The target is an NAD(P)H-dependent oxidoreductase from Lentilactobacillus.

Target sequence: MKTILIFDHPYTLAASHNQPHFRSYSAAVAQKVIDHLHQKNINVDIIDLHQDKFDPVMHAEDLNNWRTKRSLNSQVDHYFNQLLQADQIIFVFPIWWELMPAMTKGFIDKVLSVNYSAMNDRASGNTK

Starting minibinder sequence: MLSKYGYLTPSTFAVLDENGNVKEIRIIIYMSGEPPSEEEIEKDAEAIQKLVDETAKEVEARQ

Backbone model:
Amino acid sequence: MKTILIFDHPYTLAASHNQPHFRSYSAAVAQKVIDHLHQKNINVDIIDLHQDKFDPVMHAEDLNNWRTKRSLNSQVDHYFNQLLQADQIIFVFPIWWELMPAMTKGFIDKVLSVNYSAMNDRASGNTK
Amino acid sequence: MLSKYGYLTPSTFAVLDENGNVKEIRIIIYMSGEPPSEEEIEKDAEAIQKLVDETAKEVEARQ
């Protein structure tokens, strides 16, 4: 089984062990889940969005690429290829204003939209 | 058991595999509040770990 853990916190996953005020409770939970996966010999790849400096914004060029069925960029392609190999994806992030943080939302907008475009073409028969 | 400071939403994501068949990927969304103690952190981690173990069993059963 292959698992991908997607982590989103400005202090990064390293904050699982920081002192109060700089500790991320999201990171603490994520680290315990990672340790469990390792103890079970389950393959886990970690995507730390802040560590990767992921750009969450759907720029006009990204939208144009999406509408014309082109790759948004190489970082998005790498993430999507990792997702295709997974049996399971775990998102771990704090609640900010009753919502997910911007980088997690941008990941969903930019990376998961690659699959949505392909599925729409298959359903509509427009792949020819 | 999930603490009162965490939110956990299981879901699925459908993709096409290399043979053109629909493959379902399990999604676990964990949103962290501000748990006050290590005990609550452990509870939320254990809730996620249970869902992970359930997925592992389902993957094994498909083979």

All structures and changes in binding described here are computed predictions, not laboratory measurements.

## Round 1

Q: What happens when the binder takes two mutations, glutamate 42 to leucine and isoleucine 48 to asparagine?

A: The variant ranks far lower than the starting design and cannot be placed reliably on the target. Leucine cannot keep Glu42's salt bridge to target Lys32, and polar asparagine probably suits target Val33 and Ile90 less than Ile48 does.

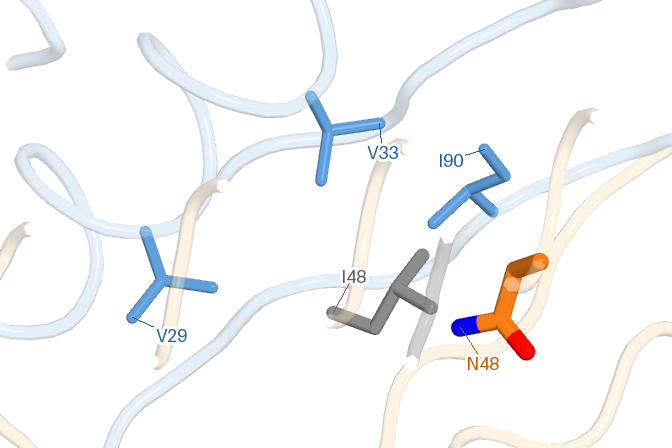
Isoleucine 48 to asparagine, overlaid on the earlier pose near target Val33 and Ile90, with the old side chain gray, the new one orange and target residues blue. Each close-up shows one of several predicted models, with close polar atoms joined by dashes; the discussion ignores those that don't recur across predictions.

## Round 2

Q: How does the starting design respond to alanine 14 to leucine and isoleucine 25 to aspartate?

A: Predicted affinity decreases sharply, and the binder's position becomes uncertain. Ala14 only grazes target Met119, but Ile25 rests against target Gln88 and Ile89, where burying a charge may be costly.

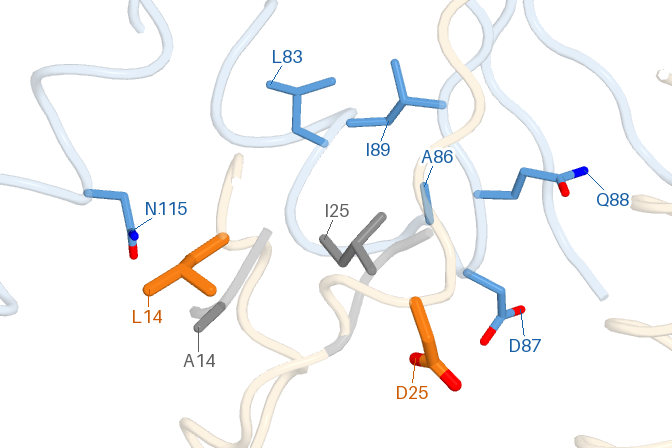
Isoleucine 25 to aspartate and alanine 14 to leucine, overlaid on the earlier pose near target Gln88, Ile89 and Asn115.

## Round 3

Q: What about phenylalanine 13 to glutamate with leucine 16 to lysine?

A: The pair is expected to hurt, and no dependable arrangement emerges. Phe13 contacts target Leu112 and Leu16 contacts target Met119, so both mutations plausibly set charges against nonpolar partners.

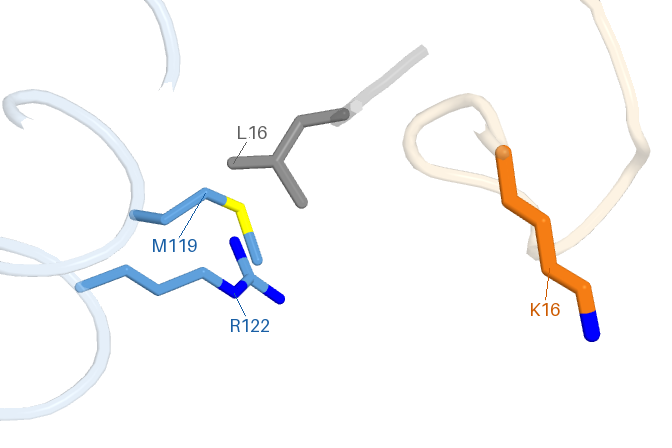
Leucine 16 to lysine, overlaid on the earlier pose near target Met119 and Arg122.

## Round 4

Q: What follows from valine 15 to threonine and aspartate 53 to glutamate?

A: The modelled interaction gets much weaker, leaving the docking uncertain. Val15 only brushes target Leu84, while Asp53 hydrogen-bonds to target His36 and forms a salt bridge with Lys40. Longer glutamate might misplace that charge, though the contacts hardly explain so large a drop.

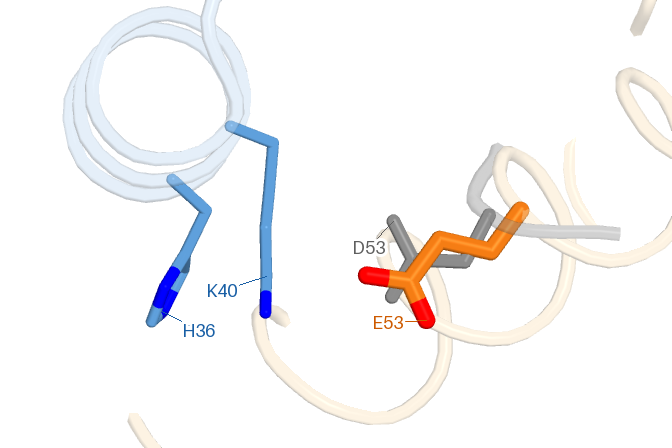
Aspartate 53 to glutamate, with target His36 and Lys40.

## Round 5

Q: How do phenylalanine 13 to leucine and isoleucine 27 to glutamate fare?

A: They are predicted to be very harmful, and the model settles on no clear placement. Leucine keeps position 13 nonpolar beside target Leu112. The likelier problem is a charge where Ile27 meets hydrophobic target Ile89 and Phe91.

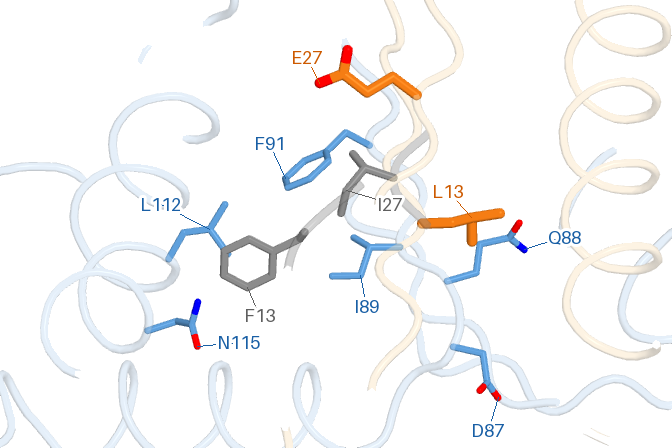
Isoleucine 27 to glutamate and phenylalanine 13 to leucine, overlaid on the earlier pose near target Ile89, Phe91 and Leu112.

## Round 6

Q: What is the effect of serine 32 to valine and valine 59 to histidine?

A: The variant ranks much lower, with no trustworthy complex. Ser32 touches target Ser26 and makes backbone hydrogen bonds with Phe93 and Ile95, while Val59 lies against target Met1 and Asp87. Branched valine or bulkier histidine may fit poorly, but the cause is unresolved.

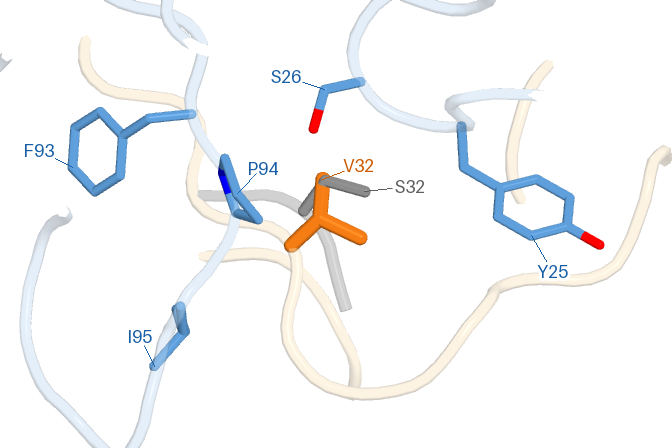
Serine 32 to valine, with target Ser26, Phe93 and Ile95.

## Round 7

Q: What if leucine 16 to lysine is paired with isoleucine 48 to arginine?

A: Predicted affinity decreases steeply, and the binding position is unclear. Charges replace nonpolar side chains facing target Met119, Val33 and Ile90. Together with round 1, this suggests that position 48 prefers a hydrophobic residue.

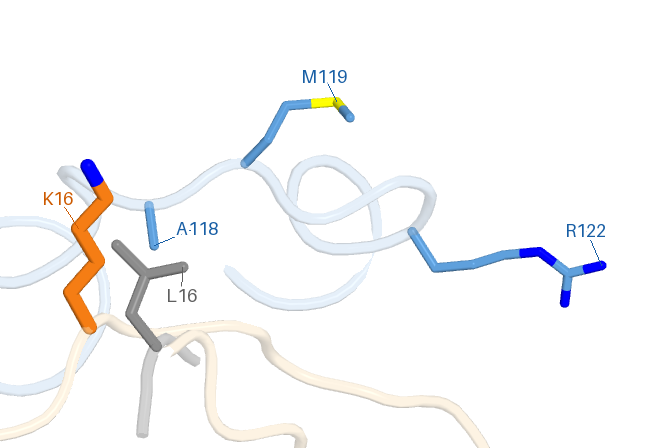
Leucine 16 to lysine, with target Ala118, Met119 and Arg122.

## Round 8

Q: How does the binder take phenylalanine 13 to tyrosine and isoleucine 28 to phenylalanine?

A: The modelled interaction gets weaker, without a reliable structure. Ile28 pairs its backbone with target Ile89 and Phe91 and rests on Gln88 and Ile90. A ring could crowd that pairing, or tyrosine's hydroxyl could sit badly by target Leu112.

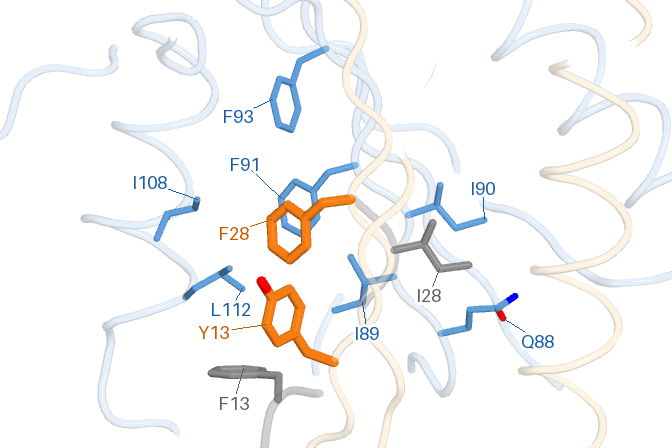
Isoleucine 28 to phenylalanine and phenylalanine 13 to tyrosine, with target Ile90, Phe91 and Leu112.

## Round 9

Q: What comes of phenylalanine 13 to threonine and isoleucine 41 to tryptophan?

A: The pair is expected to hurt badly, and the binder's location is in doubt, so the starting design remains the current lead. Ile41 nestles among target Tyr25, Ala28, Val29 and Lys32, a space that may not suit tryptophan's shape. Threonine also offers target Leu112 less nonpolar surface.

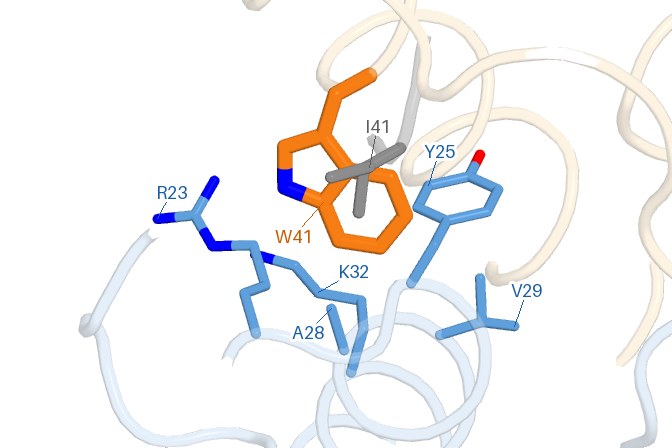
Isoleucine 41 to tryptophan, with target Tyr25, Ala28, Val29 and Lys32.

## Round 10

Q: What do serine 32 to methionine and proline 36 to alanine do?

A: Predicted affinity increases, and both mutations enter the current lead. Met32 keeps serine's backbone bonds and contact with target Ser26, and also reaches Tyr25 and Val29, probably because it is long and flexible. Ala36 touches target Tyr25, whereas proline had no consistent partner. Binder Glu34 now leans on that tyrosine and hydrogen-bonds to its backbone and to target His9. Either mutation could contribute.

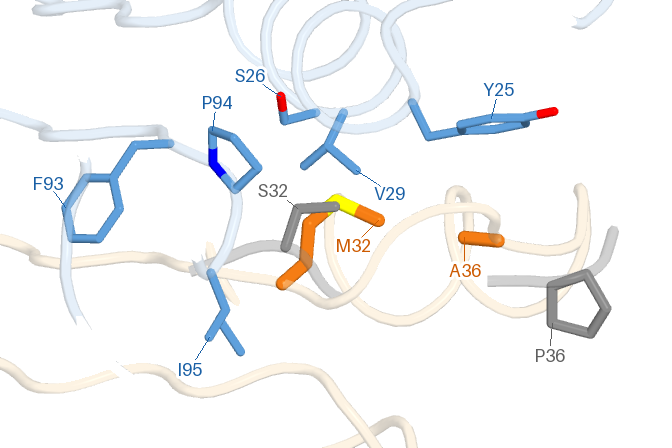
Serine 32 to methionine and proline 36 to alanine, with target Tyr25, Ser26 and Val29.

## Round 11

Q: How does the current lead respond to threonine 12 to glutamine and leucine 16 to glutamine?

A: The variant ranks lower. Position 12 has no lasting target contact either way. Leu16 only skims target Asn115 in this lead, and Gln16 adds faint contacts with Leu84 and Arg122. Farther away, binder Glu34 loses its hydrogen bonds and binder Arg62 its salt bridge to target Asp87, which the local changes do not explain.

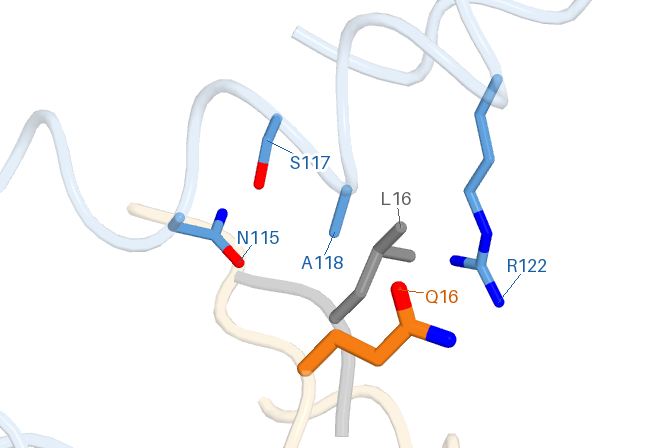
Leucine 16 to glutamine, with target Asn115 and Arg122.

## Round 12

Q: What happens with isoleucine 41 to leucine and glutamine 49 to tyrosine?

A: The modelled interaction gets far weaker. Leu41 keeps target Val29 but trades Ala28 and Lys32 for Tyr25, and binder Glu34 loses its hold on target His9 and Tyr25. Tyr49 retains glutamine's contacts and adds packing against target Lys32 and Val33. Isoleucine's particular shape may matter, though tyrosine could share the blame.

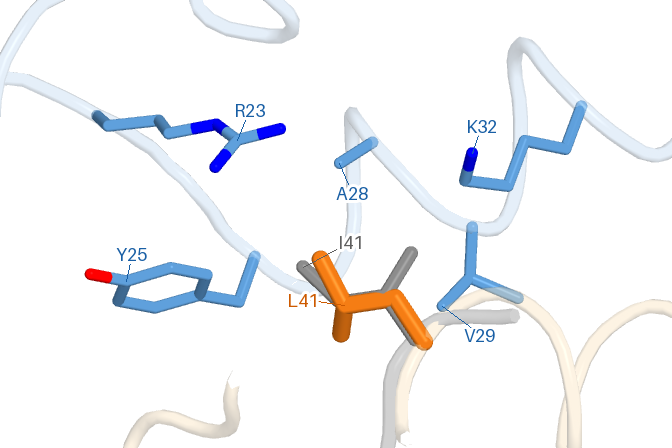
Isoleucine 41 to leucine, with target Tyr25, Ala28, Val29 and Lys32.

## Round 13

Q: What results from isoleucine 27 to tyrosine and methionine 32 to tyrosine?

A: This combination is predicted to be very harmful. The binder shifts, and Tyr27 gains a backbone bond to target Ile89 but loses isoleucine's packing against Phe91. Tyr32 lies against target Phe93 and Ile95 without methionine's backbone bonds or its reach to Tyr25, Ser26 and Val29. The rings seem to disturb the strand pairing.

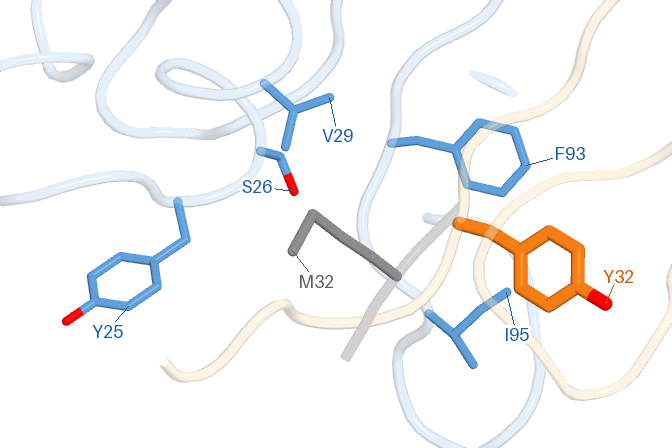
Methionine 32 to tyrosine, with target Tyr25, Val29, Phe93 and Ile95.

## Round 14

Q: What about phenylalanine 13 to isoleucine with tyrosine 30 to tryptophan?

A: Predicted affinity decreases. Position 13 moves from target Leu112 to Tyr116. Trp30 keeps the backbone bonds to target Phe91 and Phe93 and the contact with Val92, but loses Val29, perhaps because its larger ring fits differently. Binder Tyr7 also leaves target Ile95.

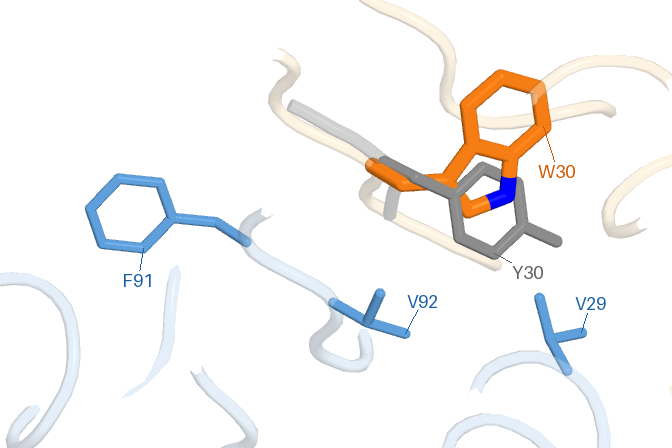
Tyrosine 30 to tryptophan, with target Val29, Phe91 and Val92.

## Round 15

Q: How do isoleucine 28 to leucine and alanine 56 to glutamine fare?

A: The modelled interaction gets stronger, and both mutations join the current lead. Leu28 preserves isoleucine's backbone bonds and contact with target Ile90. Where alanine touches only target Met1, longer, polar Gln56 also reaches Ile42 and hydrogen-bonds to Lys40. Those additions are a plausible source of the gain, though neither mutation is tried alone.

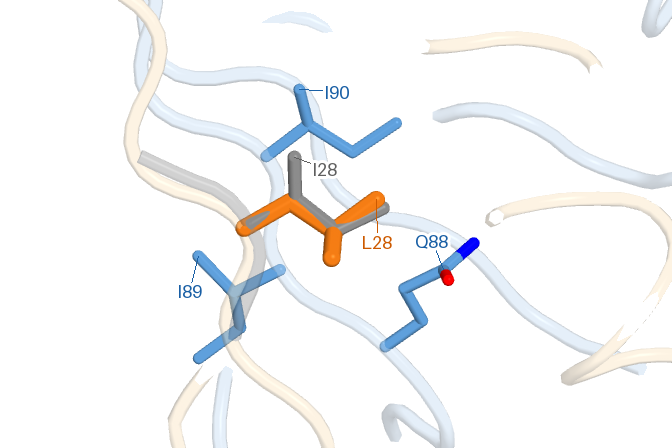
Isoleucine 28 to leucine, with target Gln88, Ile89 and Ile90.

## Round 16

Q: What follows from phenylalanine 13 to methionine and tyrosine 30 to tryptophan?

A: The variant ranks far below the current lead. Met13 keeps target Leu112 but loses Asn115. Trp30 holds its backbone bonds yet gives up both target Val29 and Val92, again suggesting that tyrosine fits better. Binder Tyr7 once more loses target Ile95.

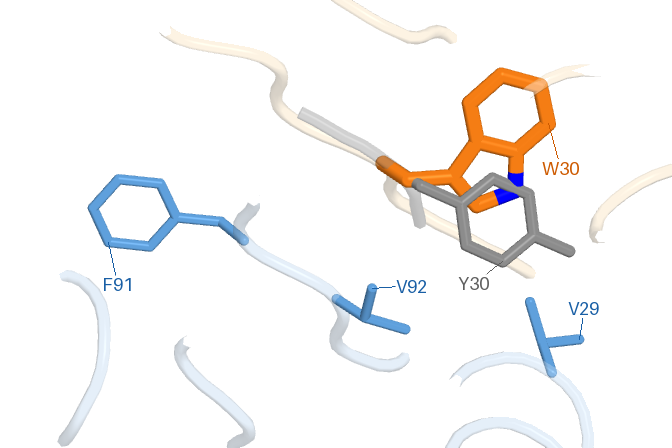
Tyrosine 30 to tryptophan, with target Val29, Phe91 and Val92.

## Round 17

Q: What is the effect of methionine 32 to serine and glutamate 38 to aspartate?

A: The pair is expected to hurt and is not kept. Asp38 preserves the salt bridge to target Arg23. Ser32 keeps the backbone pairing and hydrogen-bonds to target Ser26 but no longer reaches Tyr25 or Val29, and binder Glu34 loses its bonds to target His9, Tyr25 and Ser26. This fits the idea that methionine helps organize that corner.

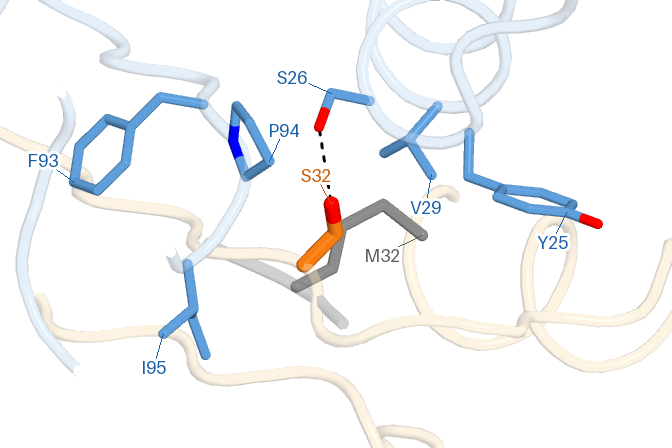
Methionine 32 to serine, with target Tyr25, Ser26 and Val29.

## What this target wants

The best design comes from round 15 and ranks far higher than the start, with a confidently predicted interface. It carries serine 32 to methionine, proline 36 to alanine, isoleucine 28 to leucine and alanine 56 to glutamine.

Final sequence: MLSKYGYLTPSTFAVLDENGNVKEIRILIYMMGEPASEEEIEKDAEAIQKLVDETQKEVEARQ

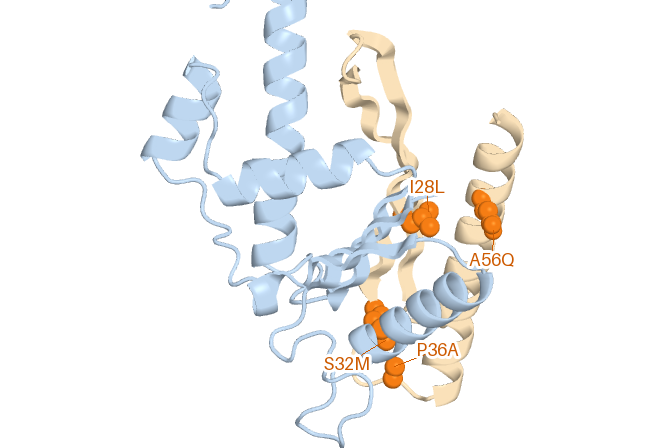
The whole final complex, with the target pale blue, the binder pale orange and side chains that differ from the start as orange spheres.

The predictions favor a binder strand whose backbone, at positions 26, 28, 30 and 32, pairs with the target from Asp87 to Ile95. Along it, they favor aliphatic side chains at 25, 27 and 28, tyrosine at 30 and flexible methionine at 32. Binder Glu34 and Ala36 gather around target Tyr25, while Phe13 and Leu16 cover target Leu112 and Met119.

On the binder's helix, the favored pattern places Ile41 and Ile48 against target Val29 and Val33, and acids at 38, 42 and 53 opposite target Arg23, Lys32 and Lys40. Gln56 adds a hydrogen bond to that last lysine.

Because every mutation is tried in a pair, single-position preferences remain inferences. Overall, the predictions argue against charged or polar groups at the hydrophobic contacts, new or larger rings at 27, 28, 30, 32 and 41, replacing Phe13, and changes that loosen Glu34's hydrogen bonds.